Shaping a nanobody against MsrA

Peptide methionine sulfoxide reductase MsrA is an enzyme that repairs oxidized methionine in proteins. The site considered here is a patch of helices and neighbouring loops, where charged side chains lie among hydrophobic ones. The binder is a nanobody of 115 residues, a single antibody domain with three binding loops called CDR1, CDR2 and CDR3.

The target sequence: MEKATFAAGCFWGVQVKFARLDGVISTQVGFTGGHKENPTYEEVCSDETGHAEAVEVTFDPEKISYEQLLDVFWSIGKGVDVGSQYRSAIFYHSEEQKKLAEKSKPPLAVTKIVPASTFWRAEEYHQEYYKKTGRCGC

The starting nanobody: QVQLQESGGGLVQAGGSLRLSCAVSGIPVSRLTVYWYRQAPGKQRELVAIISWLGIINYADSAKGRFTISRDNTKNTVYLQMDNLKPEDTAVYYCNALRLTTHYWGQGTQVTVSS

Modelled complex:
């Protein structure tokens, strides 16, 4: 099994697009790319933690390729803001993932391609907030 | 072999309209995320519009309200309808398609808007 980590705006909407794919074993939403350890959702909303909202995808590379996951990522067409919790970013887990992500990047995309770091899973309470409201909650 | 061919460019007076076409061969256009870019002489290339293979549409600020991107799966073609054209829209327009980390480019079509 392999992991892929993507940020493309509100992570609940992003998670749905990956979770439905054949070959995806599991998904989780959370925060990564910043410096605050054990961040709460409220802390991330301050934009002072440096974290992005992200989806971590666990997939079977014999059933779905990283290239296919990149196609889904770019199809979302969001994430024009650099440096916010809603930023567009690819967090690579290997040099092969980095190479493929860079190759796939459209010209002028603002997406940052950076090494994966600690992934902080979002708390269950905040997952239900999105389900109740249909909006990302800051 | 995937190939893209732009057409529909030309000379038009300010306030006029043009429809650009990006005809795709070698793969169903429904499998592609398609971008329109433009480049004016002496300027950097800029994004104009996107239609994703999921049907999600995005526009650059300069195009919003005047340009419409669309896809016709029957004709395997992506269109850019450009209305209320201005001289600053003068550029070579390129379509670009993404499939599995590979980008495909057309040759470009010239749009010239006179005052």
């Amino acid at each position: 099994m392999e992991k892929a980590t993507f940020a493309a705006g509100c992570f609940w909407g992003v998670q749905v697009k990956f979770a439905r794919l054949d070959g995806v074993i599991s998904t989780q939403v959370g925060f990564t790319g910043g410096h605050k350890e054990n961040p709460t959702y409220e802390e991330v909303c301050s934009d002072e933690t440096g974290h992005a909202e992200a989806v971590e995808v666990t997939f079977d590379p014999e059933k779905i390729s990283y290239e296919q996951l990149l196609d889904v990522f770019w199809s979302i067409g969001k994430g024009v803001d650099v440096g916010s919790q809603y930023r567009s970013a690819i967090f690579y887990h290997s040099e092969e993932q980095k190479k493929l992500a860079e190759k796939s990047k459209p010209p002028l995309a603002v997406t940052k391609i950076v090494p994966a770091s600690t992934f902080w899973r979002a708390e269950e309470y905040h997952q239900e907030y999105y389900k109740k409201t249909g909006r990302c909650g800051c | 072999q995937v190939q893209l061919q732009e057409s529909g460019g030309g000379l038009v007076q300010a306030g006029g309209s043009l429809r650009l076409s990006c005809a795709v061969s070698g793969i169903p256009v429904s499998r592609l995320t398609v971008y329109w870019y433009r480049q004016a002489p002496g300027k950097q290339r800029e994004l104009v519009a996107i239609i994703s293979w999921l049907g999600i549409i995005n526009y650059a600020d300069s195009a919003k309200g005047r340009f419409t991107i669309s896809r016709d799966n029957t004709k395997n073609t992506v269109y850019l309808q450009m209305d209320n054209l201005k001289p600053e829209d003068t550029a070579v327009y390129y379509c670009n398609a993404l499939r599995l980390t590979t980008h495909y480019w057309g040759q470009g079509t010239q749009v010239t808007v006179s005052s």

Residues are numbered sequentially along each chain, without an antibody numbering scheme. Every verdict on binding, like every structure, is computed rather than measured.

In the starting model, the nanobody's CDR2 and CDR3 meet a helical stretch of the target running from E67 to S75. Target D71 draws particular attention, with hydrogen bonds from binder W53 and L100 and a salt bridge from binder R99. Binder Y35, Y37, H103 and W105 gather around a target loop made of P106, P107 and L108. Each variant below adds one mutation to the best design so far and is compared with it.

The first variant carries I56M in CDR2, which is predicted to be harmless but no real help. The isoleucine rests against target K17, and the longer, more flexible methionine reaches both K17 and R20. Touching another long, mobile side chain apparently adds little, and the starting design stays in place.

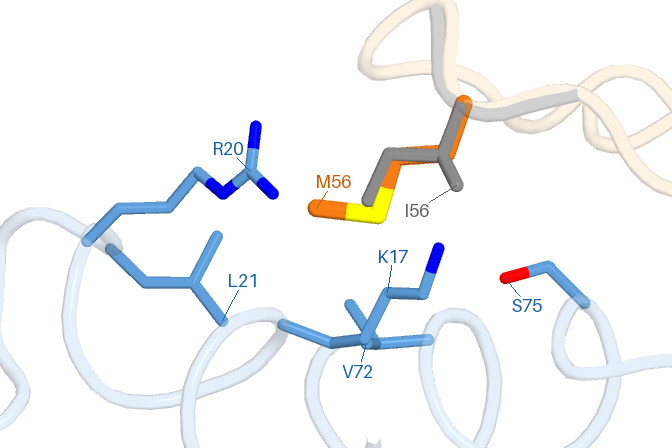
I56M near target K17 and R20, with the old binder laid onto the new pose, the old side chain in gray, the new one in orange and the target's residues in blue. In every panel, a dashed line is a polar contact in that particular model; some don't hold up in repeat predictions, and the text doesn't count them.

With L98F in CDR3, predicted affinity falls. The leucine lies against target W74, a natural pairing of two hydrophobic side chains. Phenylalanine keeps that character but is larger and more rigid, so it may not fit the space. The variant has no reliable bound structure in which to check this, and the leucine stays.

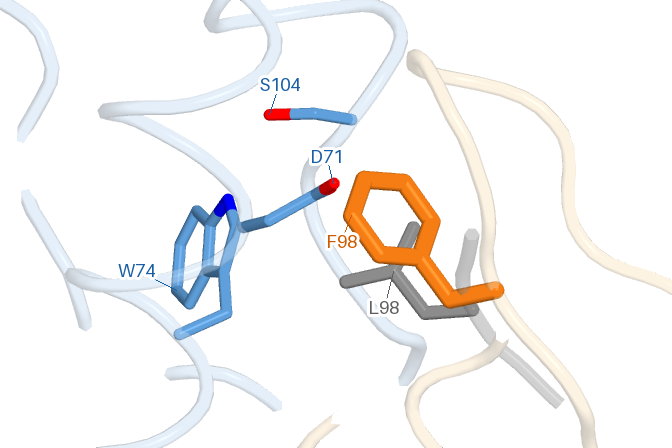
L98F beside target D71, W74 and S104.

W53K, in CDR2, is predicted to be very harmful. The tryptophan covers target V72 and donates a hydrogen bond to the backbone of target D71. With lysine, the nanobody's placement becomes uncertain. A thin, charged side chain is probably a poor substitute for a broad ring over a valine, even with an acidic residue nearby. The mutation is dropped.

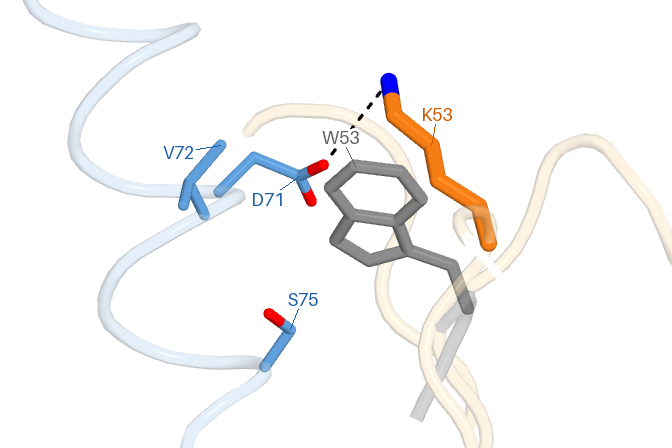
W53K with target D71, V72 and S75.

One position along, the L54F variant is predicted to bind more weakly. The leucine only grazes target R20 and S75, and the phenylalanine version cannot be placed on the target with confidence. Such faint starting contacts do not explain the loss, but they are evidently no promise of room for a larger residue.

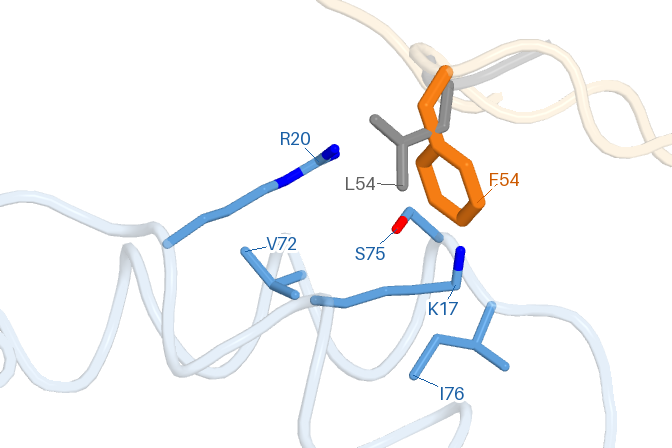
L54F near target K17, R20 and S75, with the variant laid onto the earlier design's pose.

Back in CDR3, the predicted effect of L98I is negative. Isoleucine has the same size as the leucine that meets target W74, and is similarly greasy, but it branches closer to the backbone. No dependable binding geometry emerges. Taken with the phenylalanine result, this suggests that the position depends on leucine's particular shape.

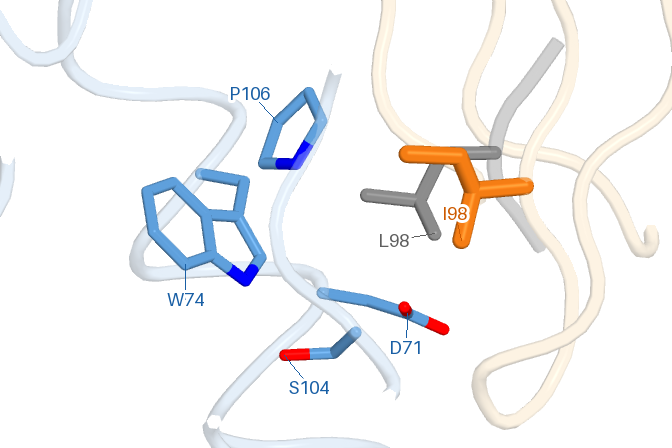
L98I among target D71, W74, S104 and P106.

L54D puts a negative charge in CDR2, and predicted affinity drops. Since the leucine brushes target R20, an aspartate could in principle form a salt bridge there, but the modelled complex is too uncertain to support one. Both an aromatic and an acidic replacement fare worse, so leucine may help the loop hold its shape. The starting nanobody is still the best design so far.

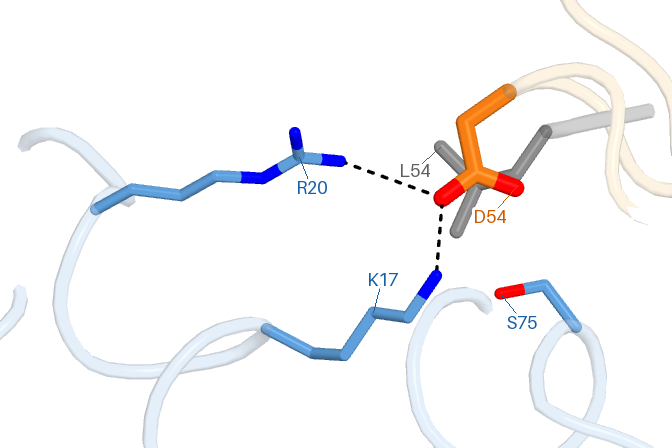
L54D near target K17, R20 and S75.

The W53F variant is predicted to bind much more tightly. It gives up the tryptophan's hydrogen bond to the backbone of target D71, while the phenyl ring keeps the contact with V72 and also settles against D71 and S75. These target residues lie within about one helical turn, and a compact ring plausibly fits their surface better than the bulkier indole. That reading also suits the lysine result, where the ring is lost altogether. This becomes the best design so far, and W53F is carried forward.

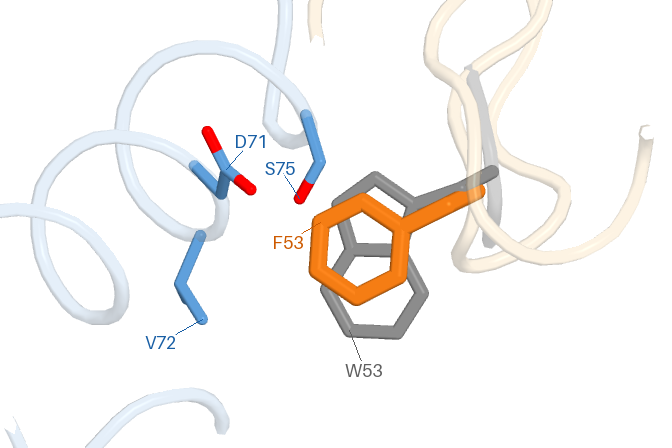
W53F with target D71, V72 and S75.

Adding T33N in CDR1 is predicted to be helpful. The threonine hardly reaches target S75. Asparagine carries its polar group farther from the backbone, and it both rests on S75 and forms a hydrogen bond to the backbone of target D71. That backbone loses a partner with the removal of binder W53, so the gain may come from supplying one from another loop. The best design so far is now T33N/W53F.

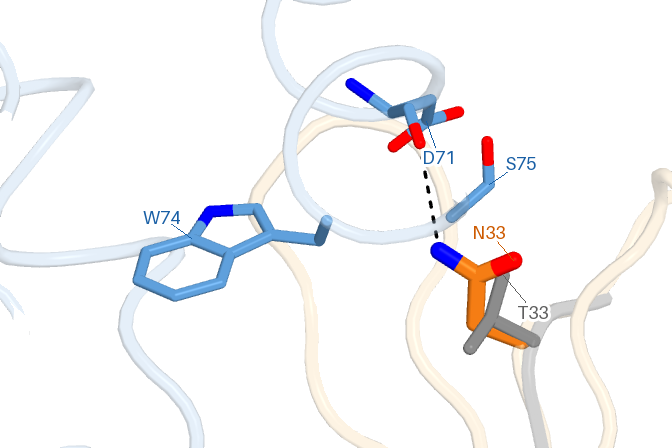
T33N beside target D71, W74 and S75.

With T101E in CDR3, predicted affinity falls sharply. The threonine nestles among the target's E67, L100, K103 and S104, whereas the glutamate variant finds no trustworthy placement. Target K103 offers an opposite charge, but E67 offers a like one, and the target's leucine is a poor neighbour for any charge. Repulsion and crowding are both plausible causes, and the threonine is kept.

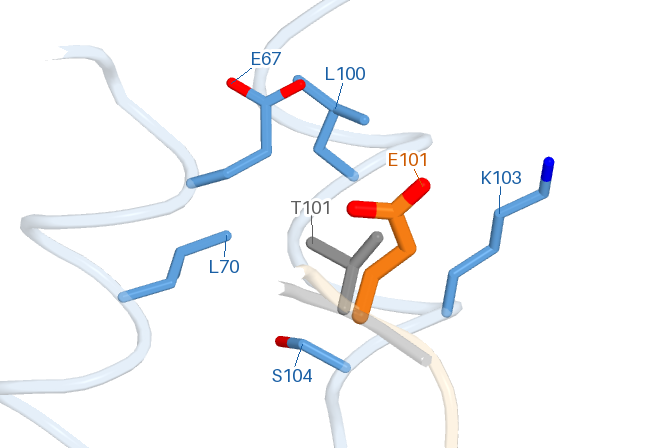
T101E among target E67, L70, L100, K103 and S104.

Y35E, in CDR1, has a negative predicted effect. The tyrosine lies against target P106, and the glutamate trades that contact for a salt bridge with target K78. Aromatic rings pair well with proline, while a salt bridge near the surface often earns little because both charges already interact well with water. The trade seems to cost more than it returns, so the tyrosine remains.

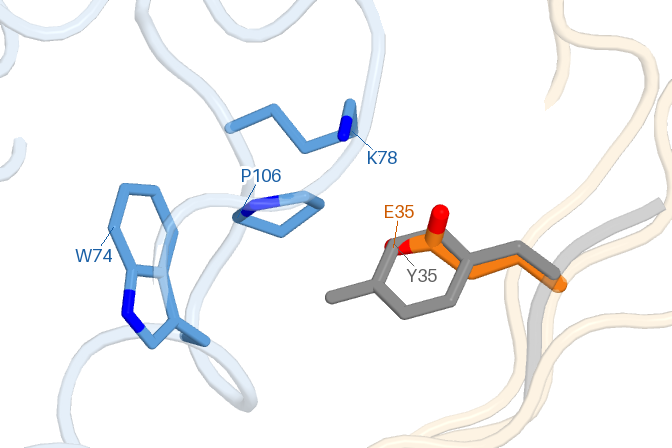
Y35E with target W74, K78 and P106.

The CDR3 mutation L100Y is predicted to be strongly harmful. The binder's leucine sits against target E67 and Q68, and its backbone forms a hydrogen bond to target D71. Tyrosine preserves all of this and also leans on D71, so the contacts do not account for the result. One possibility is that the large ring shields acidic groups from water without compensating them. The mutation is not kept.

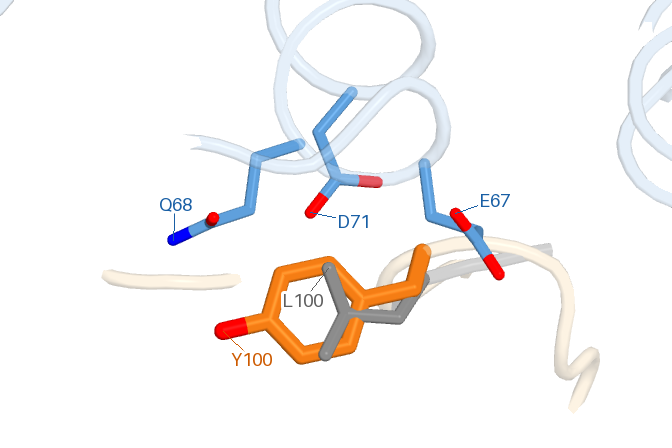
Binder mutation L100Y beside target E67, Q68 and D71.

The L98N variant is predicted to bind far more weakly. In the best design so far, this leucine touches target S104 as well as W74. Asparagine has a roughly similar outline but ends in a polar amide, and with it the bound arrangement is unresolved. The three replacements tried here suggest that the position needs both leucine's shape and its hydrophobic surface.

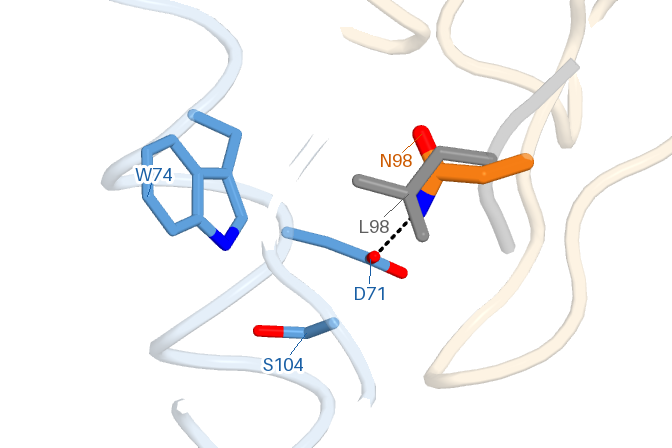
L98N near target D71, W74 and S104.

H103Y, also in CDR3, brings a large fall in predicted affinity. The histidine forms a hydrogen bond to the backbone of target S104 and touches P106. Tyrosine retains both interactions, adds a hydrogen bond to the backbone of target K105, and presses against S104 and K105. Nothing in these contacts explains the loss, a reminder that a busier interface need not be a better one. The histidine stays.

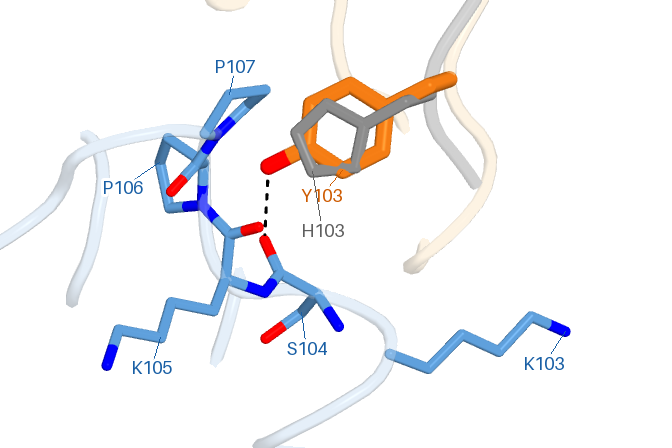
H103Y along the target stretch from K103 to P107.

With S52G in CDR2, predicted affinity rises. The serine contacts target S75 and forms a hydrogen bond to its backbone, while glycine, with no side chain, scarcely meets it. The gains appear elsewhere: binder L47 in the framework now reaches target K78, and binder I56 regains the contact with target K17 seen in the starting model. Removing the side chain may let the loop flex or the nanobody seat itself differently. T33N/S52G/W53F becomes the best design so far.

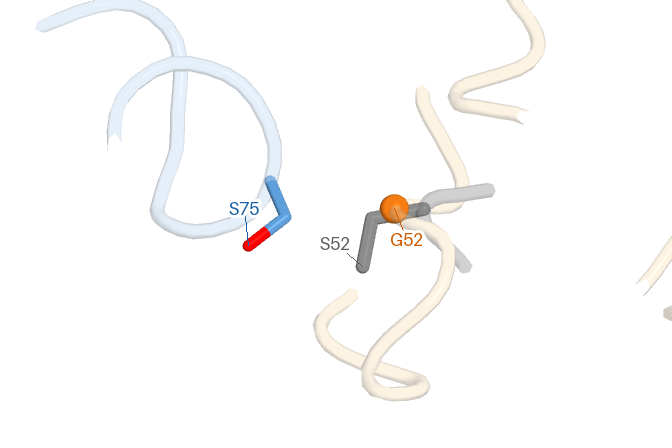
S52G next to target S75.

The predicted effect of L100I in CDR3 is strongly negative. Isoleucine still touches target E67 but loses the leucine's contact with Q68 and its backbone hydrogen bond to D71. Farther away, binder L47 and I50 part from target K78, and binder L54 from target S75. Branching near the backbone may distort CDR3 enough to shift the whole nanobody. As tyrosine also fares badly here, the fit seems particular to leucine, which is retained.

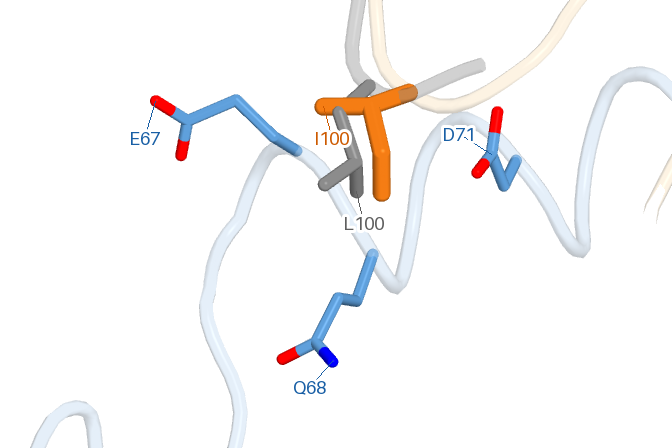
Binder mutation L100I beside target E67, Q68 and D71.

The best design overall is T33N/S52G/W53F. It is predicted to bind much more tightly than the starting nanobody, and its interface is modelled with confidence.

Its sequence: QVQLQESGGGLVQAGGSLRLSCAVSGIPVSRLNVYWYRQAPGKQRELVAIIGFLGIINYADSAKGRFTISRDNTKNTVYLQMDNLKPEDTAVYYCNALRLTTHYWGQGTQVTVSS

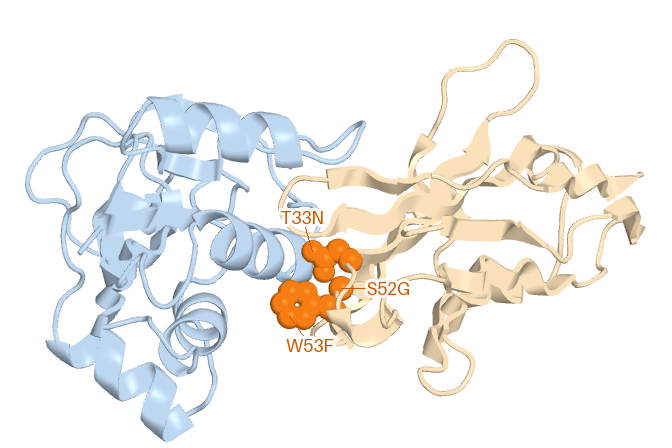
The final complex, with the target in pale blue, the binder in pale orange and the side chains that differ from the start as orange spheres.

Against this site, the predictions favor a close fit to the target helix around D71, V72 and S75. That means a compact aromatic ring at binder position 53, an asparagine at 33 that can reach the backbone of target D71, and a glycine at 52, which appears to let nearby residues engage target K17 and K78. In CDR3 they favor leucine at 98 against target W74, leucine at 100 with its backbone bonded to target D71, a small uncharged threonine at 101 and histidine at 103. Along the target's P106 to L108 loop, binder Y35 is preferred to an acid, and framework Y37 and W105 add aromatic contacts, though neither is tested by mutation.

The predictions disfavor the charges tried at binder positions 35, 53, 54 and 101, even with an opposite charge nearby, and the larger rings tried at 54, 98, 100 and 103. Position 56 tolerates methionine, but at 98 and 100 even isoleucine is predicted to weaken binding. Fit seems to matter more here than adding interactions, since two of the three favored mutations make a side chain smaller and give up a hydrogen bond.